Researcher: The binder covers a surface of helices, with adjoining strand and loop residues, on a GINS subunit domain-containing protein from Nitrososphaerota.

The target sequence is: MADSPSEPTIENIQSVYRIGYLNEEVRISYKHDVKITVGNIEVDAKEGDMSSAPRWVAKILSDQGAIEIQPTDMASYVSRTLNRERIARPHDLSGIDPDFYIRVNDYLDTLKERERENLIVSLNIFVTSRIEKIVKLAAASQLSAELESKLAAEERQLYQLINNASSKFKRGVLKNG

The starting design, a 63-residue minibinder, is: MSVEEKIRAVLEKYKDDGAKRGIYELAEIMLPEYEAYKEAFKNDPETYERMERNFDNMVDGML

Predicted structure:
Amino acid sequence: MADSPSEPTIENIQSVYRIGYLNEEVRISYKHDVKITVGNIEVDAKEGDMSSAPRWVAKILSDQGAIEIQPTDMASYVSRTLNRERIARPHDLSGIDPDFYIRVNDYLDTLKERERENLIVSLNIFVTSRIEKIVKLAAASQLSAELESKLAAEERQLYQLINNASSKFKRGVLKNG
Amino acid sequence: MSVEEKIRAVLEKYKDDGAKRGIYELAEIMLPEYEAYKEAFKNDPETYERMERNFDNMVDGML
């Protein structure tokens, strides 16, 4: 139990980015006529209408069978992200969006079982590769602005946790240094 | 109204509304996350401000 209670957990960081993700506007189509209010948002639509709504609204309406959330090209987005890391140099991290892991986990929920299993295998390889690079870099140096821009939000926190532990260890075993 | 007060207001507004049960359930999740969050980031003003903005925007849509 060596964790610092004053530092954010990765789960705390994910909550920030999850709420932001739920606020993002998404495209929807209506499966039937709808005249309802969701929170303070009035919905007065006819079957076949297309509109935009915050993701949290869209999920509520989708769970009620009222709308379909229009697909985005998540397969291409994930594939490009994974491939850039696969071809990156052994000591270089490819840049990924701060909310990449939030997005990809939501995307996994939309996949059929076989597709989900295949993607999880690829994601494990991706995450393992990035962890190895992050550990090495975080042990050696402070997080620069340039490197920070390449990391997901969770990875930035992991980096800081490792750097803090490494620095504390060095101070403990190398008294003046 | 503070963000916490807004979340609690959403819970009260929708506690017996079966048609809006989804909003109630989201607010139930948001409240403990928000409380833990304020403590976790009290010394990180940039993340704290992003947190406040994100929760405030979402809960304003619910009220």

Modeller: The binder's second and third helices lie against the target's helical stretch from N12 to N23, its W56 and I60, and its segment from T37 to N40. All structures and outcomes here are computed predictions, with no binding measurements behind them. Each mutant is made from the best design so far and compared with it, and only improvements are carried forward.

Researcher: How does M58Q change affinity for the target?

Modeller: It is predicted to lower it sharply. M58, in binder helix 3, rests against target I19, L22 and W56, and with glutamine the binder has no reliable placement. A polar amide probably suits this hydrophobic patch poorly.

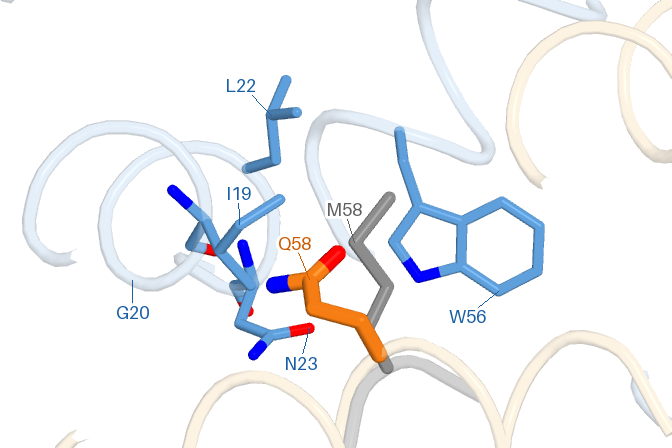
M58Q is overlaid on the earlier pose near target I19, L22 and W56, with the old side chain gray, the new one orange and target residues blue. Throughout, dashed lines are the polar contacts of just the one model drawn; only those that persist from model to model count as bonds in the text.

Researcher: Should E33L go into the affinity-maturation round?

Modeller: No, it is predicted to undermine binding. E33, in binder helix 2, touches target S15 and forms a salt bridge with R18. Leucine cannot pair with that charge, which may be why the pose becomes uncertain.

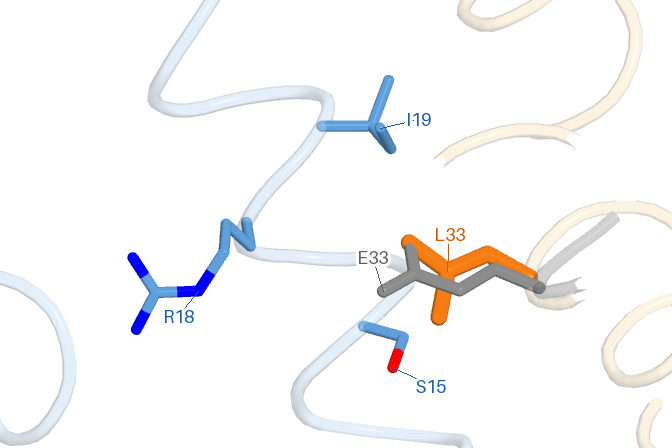
E33L is shown with target S15, R18 and I19.

Researcher: Is the N57K mutant predicted to improve on the best design so far?

Modeller: Yes, so it is kept. In binder helix 3, asparagine only grazes target N23, whereas the longer lysine lies against it. Binder Y37 also gains a hydrogen bond to target S15, and binder R50 and M58 gain contact with target Y17 and N23, respectively. A closer overall fit may explain the gain.

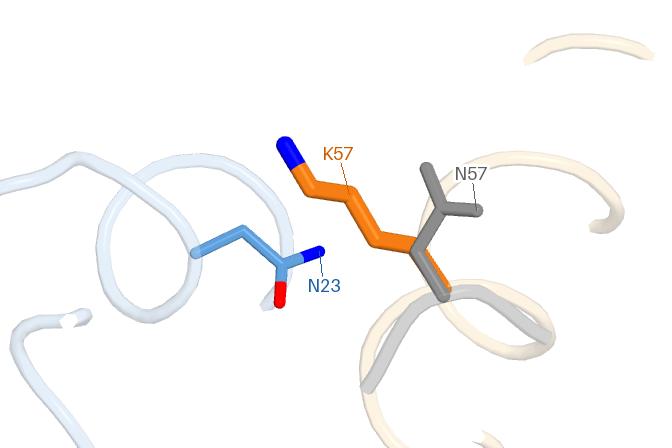
N57K is shown beside target N23.

Researcher: How would binding shift if the binder took on I23Y?

Modeller: It is expected to weaken greatly. I23, in binder helix 2, sits against target V38 and I60, while the tyrosine mutant cannot be placed with confidence. The large ring and its hydroxyl probably do not fit there.

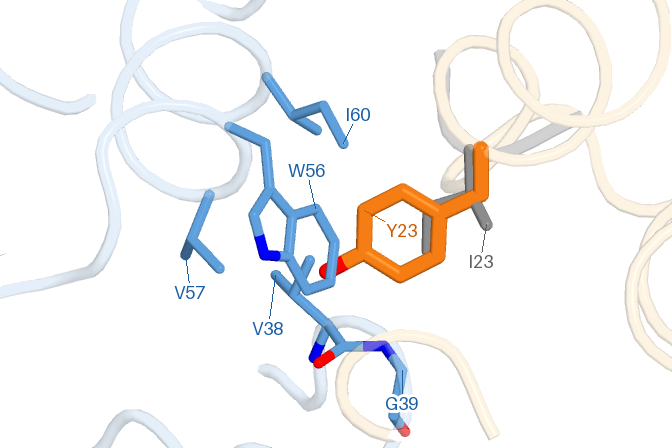
I23Y is overlaid on the earlier pose near target V38, W56 and I60.

Researcher: Does R50Q make this a weaker binder?

Modeller: No, predicted binding is about unchanged. R50, in binder helix 3, contacts target V16 and Y17 and hydrogen-bonds to the latter. Glutamine keeps only V16, while target S15 trades a hydrogen bond from binder Y37 for contact with binder E33. Arginine's hydrogen bond therefore seems dispensable.

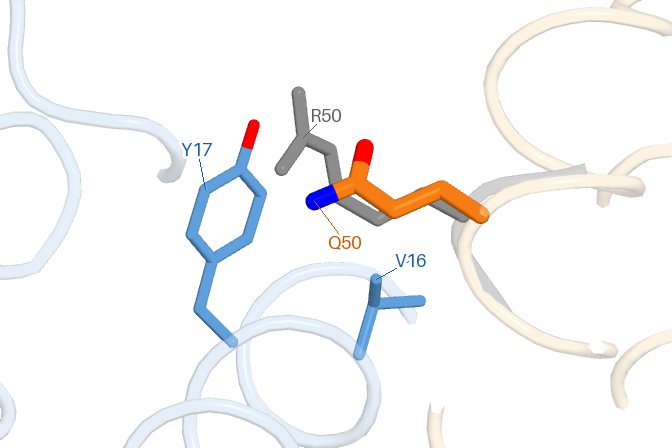
R50Q is shown with target V16 and Y17.

Researcher: Is the D60E mutant better, worse or a tie?

Modeller: A predicted tie. This binder helix 3 residue hydrogen-bonds to target N40 through its backbone, which either amino acid can supply. Binder Y37 loses its bond to target S15 at no evident cost.

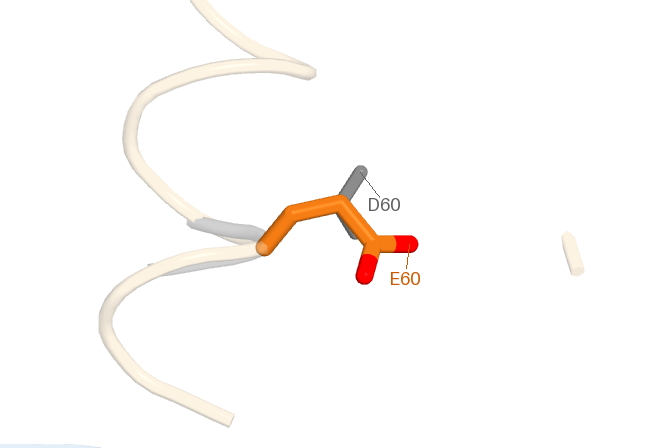
D60E is shown with no target residue close enough to draw.

Researcher: What does M58H do to affinity?

Modeller: Predicted affinity falls steeply. Methionine nestles among target I19, L22, N23 and W56, and histidine leaves no dependable pose. As with glutamine, polarity seems unwelcome, and the rigid ring may add a problem of shape.

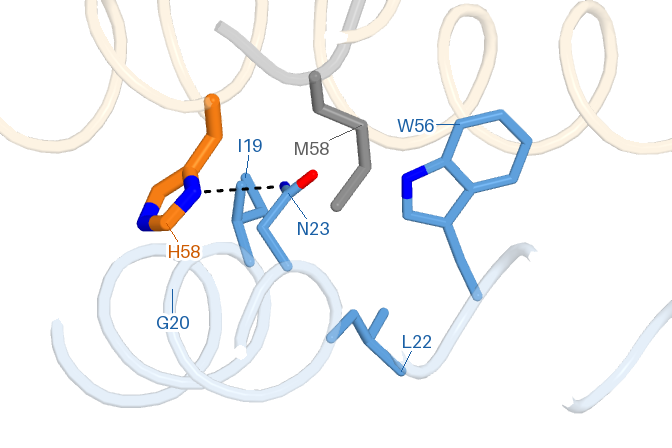
M58H is shown among target I19, L22, N23 and W56.

Researcher: Does K57E belong in affinity maturation?

Modeller: It is optional, since modelled binding seems unaffected, and lysine stays. Glutamate also lies against target N23, although binder Y37 loses its bond to target S15. With opposite charges faring alike, reach probably matters more than charge here.

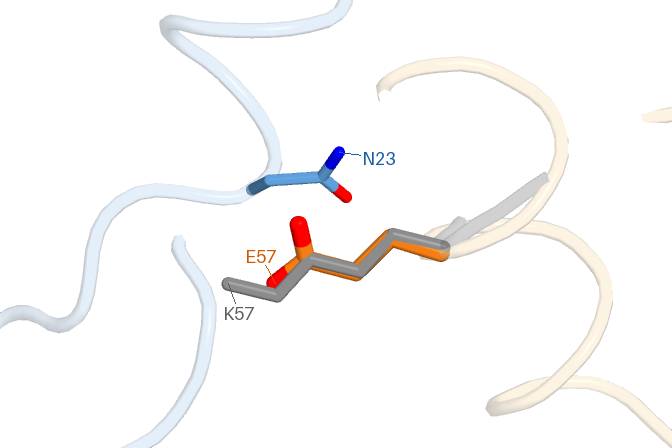
K57E is shown beside target N23.

Researcher: Is T47V a predicted improvement?

Modeller: No, it is roughly equal. Threonine, in binder helix 3, has no consistent target contact. Valine reaches target I13, but binder A40 loses touch with target P8, so the changes may cancel.

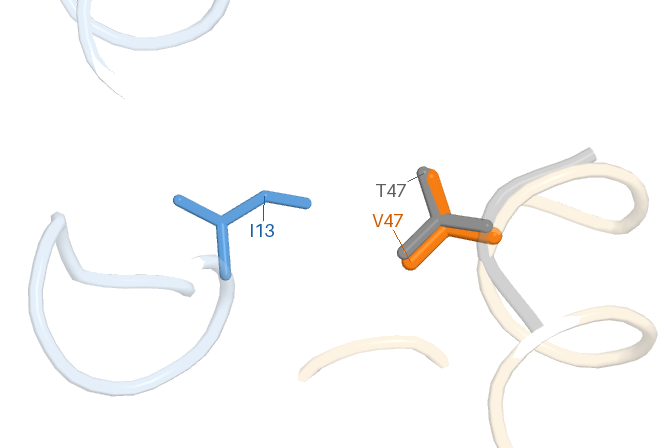
T47V is shown beside target I13.

Researcher: How would binding respond to M58F?

Modeller: It is predicted to weaken, though less than with glutamine or histidine. Phenylalanine touches the same target residues as methionine, I19, L22, N23 and W56, so the contacts alone do not explain the loss. Perhaps a flexible chain fits this patch better than a stiff ring.

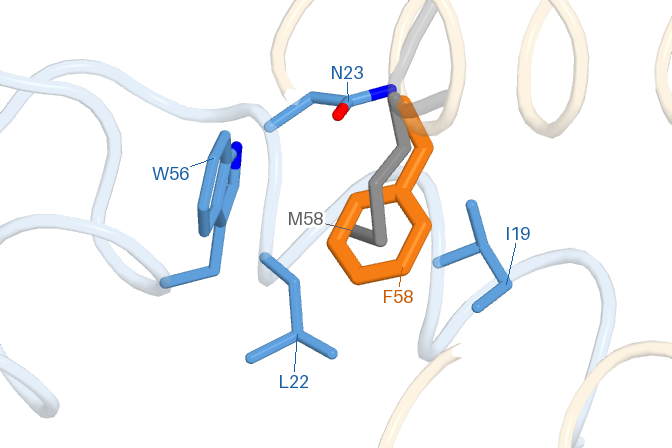
M58F is shown among target I19, L22, N23 and W56.

Researcher: Does M62N weaken binding?

Modeller: Yes, it is predicted to be far weaker. M62, near the end of binder helix 3, leans on target W56, and asparagine leaves the binder's placement uncertain. A short polar group is probably a poor partner for the broad tryptophan ring.

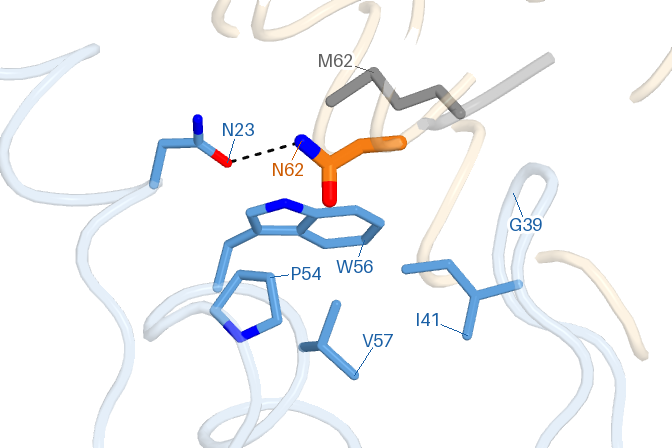
M62N is shown near target G39, I41 and W56.

Researcher: How would you tag the R50L mutant: better, worse or tie?

Modeller: Better, by prediction, and it is carried forward with N57K. Leucine keeps arginine's contacts with target V16 and Y17 but gives up the hydrogen bond. Since polar glutamine only ties with arginine, this spot seems to prefer a hydrophobic partner.

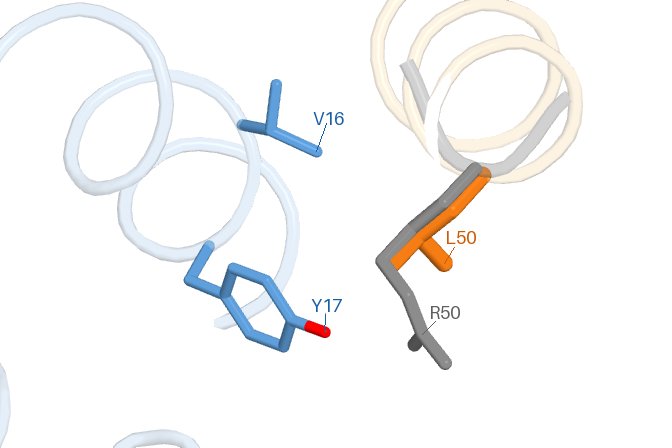
R50L is shown with target V16 and Y17.

Researcher: How does M62I change affinity?

Modeller: It lowers predicted affinity a great deal. Isoleucine still touches target W56 and adds a backbone-to-backbone hydrogen bond with target N40, so the contacts do not account for this. Taken with asparagine, it suggests that methionine's long, unbranched shape matters and that being hydrophobic is not enough.

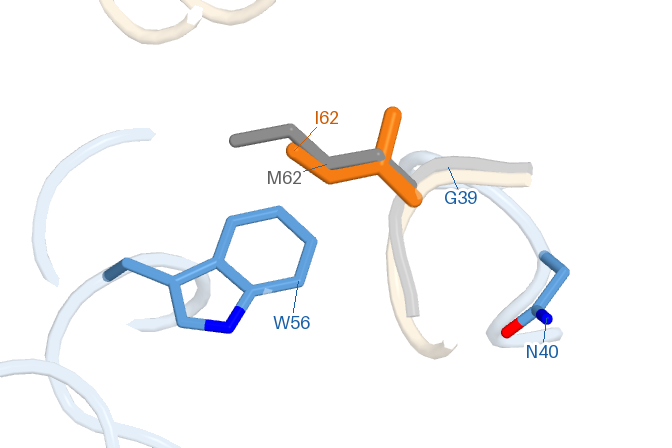
M62I is shown with target G39, N40 and W56.

Researcher: Should A19L be included in affinity maturation?

Modeller: No, it is expected to impair binding. Alanine, in a binder loop, just brushes target Q64, while leucine makes a backbone hydrogen bond to it. That apparent gain leaves the decline unexplained.

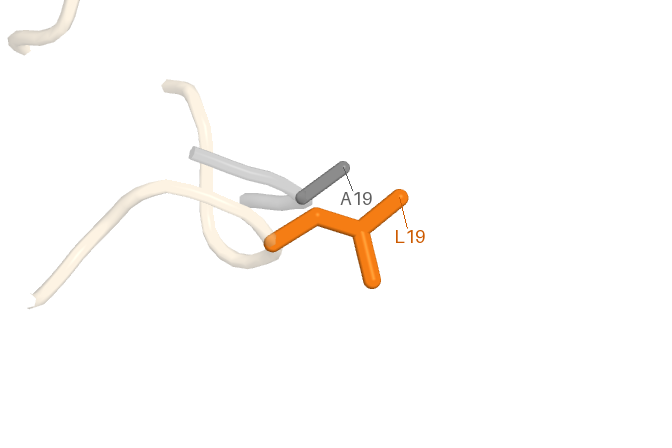
A19L is shown with no target residue near enough to draw.

Researcher: Is the I23V mutant predicted to beat the best design so far?

Modeller: No, they are about level. Valine keeps isoleucine's contact with target V38 and adds G39. Binder Y14 gains a hydrogen bond to the target backbone at G39, while binder K20 loses one at T37. A smaller aliphatic residue seems to be tolerated.

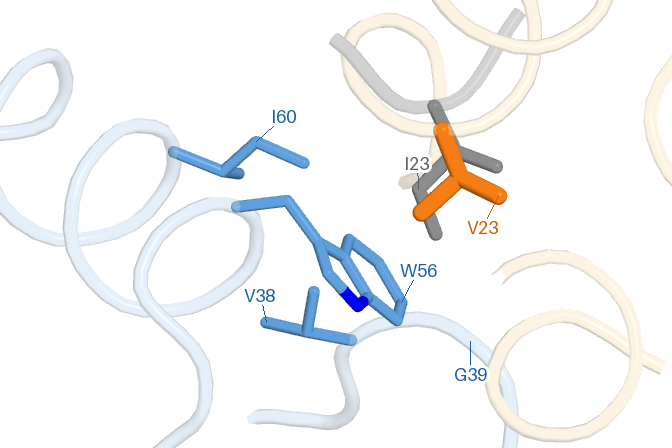
I23V is shown with target V38, G39, W56 and I60.

Researcher: How would binding shift with Y37A?

Modeller: It is predicted to strengthen greatly, so the mutation is kept. Y37, in binder helix 2, lies against target N12 and S15 and hydrogen-bonds to the backbone of target E11. Alanine only skims target N12, S15 and V16, and binder E33 loses a hydrogen bond to target S15. These losses do not explain the gain, though removing a bulky ring may let the helices sit together more comfortably.

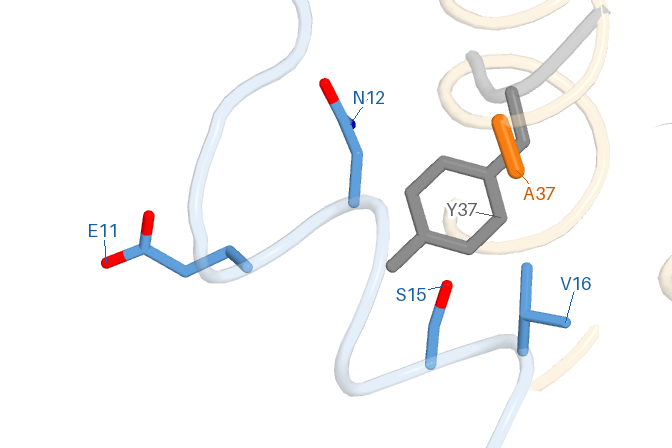
Y37A is shown with target E11, N12, S15 and V16.

Researcher: Does I23L make the binder weaker?

Modeller: No, computed binding is about the same. Where isoleucine contacts target V38, leucine also reaches G39, W56 and I60, although binder M58 loses contact with target N23. Isoleucine stays, and the site appears to accept various aliphatic shapes smaller than tyrosine.

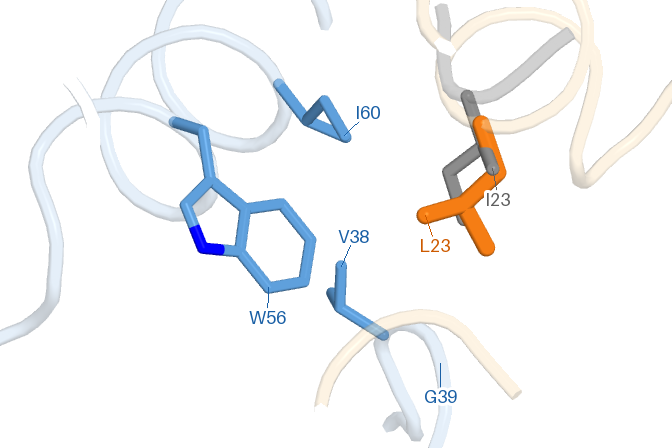
I23L is shown with target V38, G39, W56 and I60.

Researcher: Which tag fits L63R: better, worse or tie?

Modeller: The prediction is a tie. The binder's terminal leucine hydrogen-bonds through its backbone to target N40, whereas arginine only grazes target G39 and N40. This end of the chain seems to contribute little.

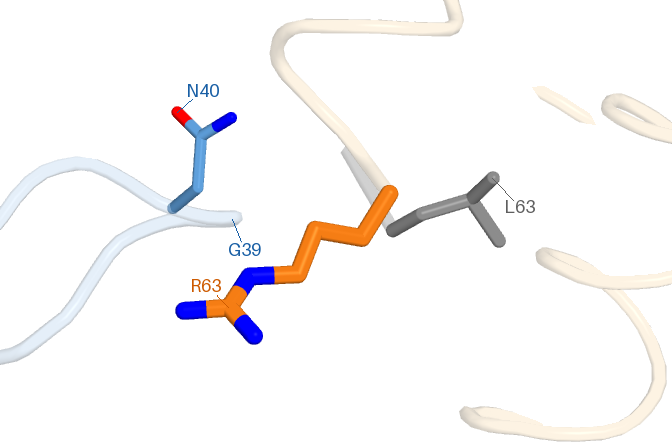
L63R is shown beside target G39 and N40.

Researcher: What happens to affinity with L50G?

Modeller: It is predicted to drop. Glycine gives up leucine's contacts with target V16 and Y17. Binder N54 also loses its hydrogen bond to the backbone of target V16, and binder M58 its contact with target N23. Lost hydrophobic packing is a likely cause, and glycine may also loosen the helix.

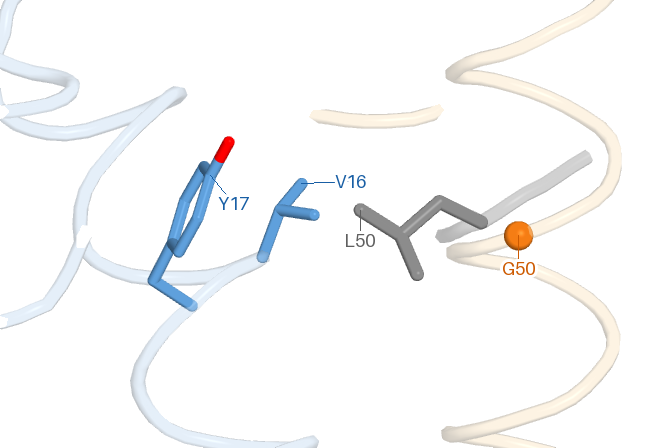
L50G is shown with target V16 and Y17.

Researcher: Which design is best overall?

Modeller: The one carrying Y37A, R50L and N57K, which is predicted to be far better than the start and has a confidently modelled interface.

Its sequence is: MSVEEKIRAVLEKYKDDGAKRGIYELAEIMLPEYEAAKEAFKNDPETYELMERNFDKMVDGML

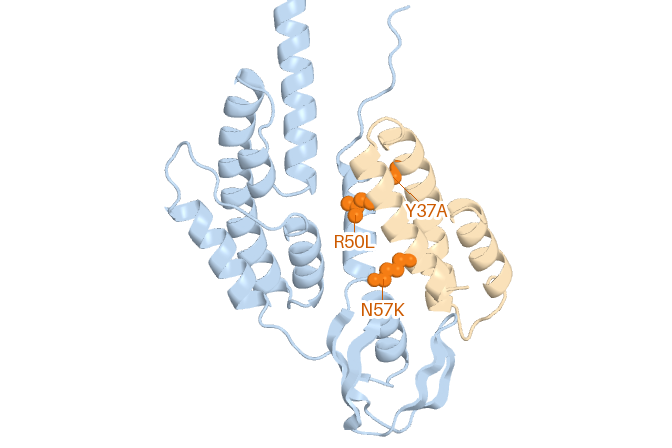
The final complex shows the target in pale blue, the binder in pale orange, and the side chains changed by Y37A, R50L and N57K as orange spheres.

Researcher: What does this target want from a binder?

Modeller: The predictions favor methionine at binder position 58, against target I19, L22 and W56, and at position 62, against target W56. They favor an aliphatic residue at binder position 23 beside target V38, leucine at 50 over target V16 and Y17, and glutamate at 33 to pair with target R18. Small alanine suits binder position 37, and a long side chain of either charge suits 57, beside target N23. Binder F41, N54 and F55 also line the interface, though no mutant probes them.

In the binder, the predictions argue against polar residues or rings at 58, asparagine or isoleucine at 62, tyrosine at 23 or 37, leucine at 19 or 33, and glycine at 50. The mutations at 47, 60 and 63 make little difference. On this surface, side chains of fitting size and chemistry appear to matter more than extra contacts.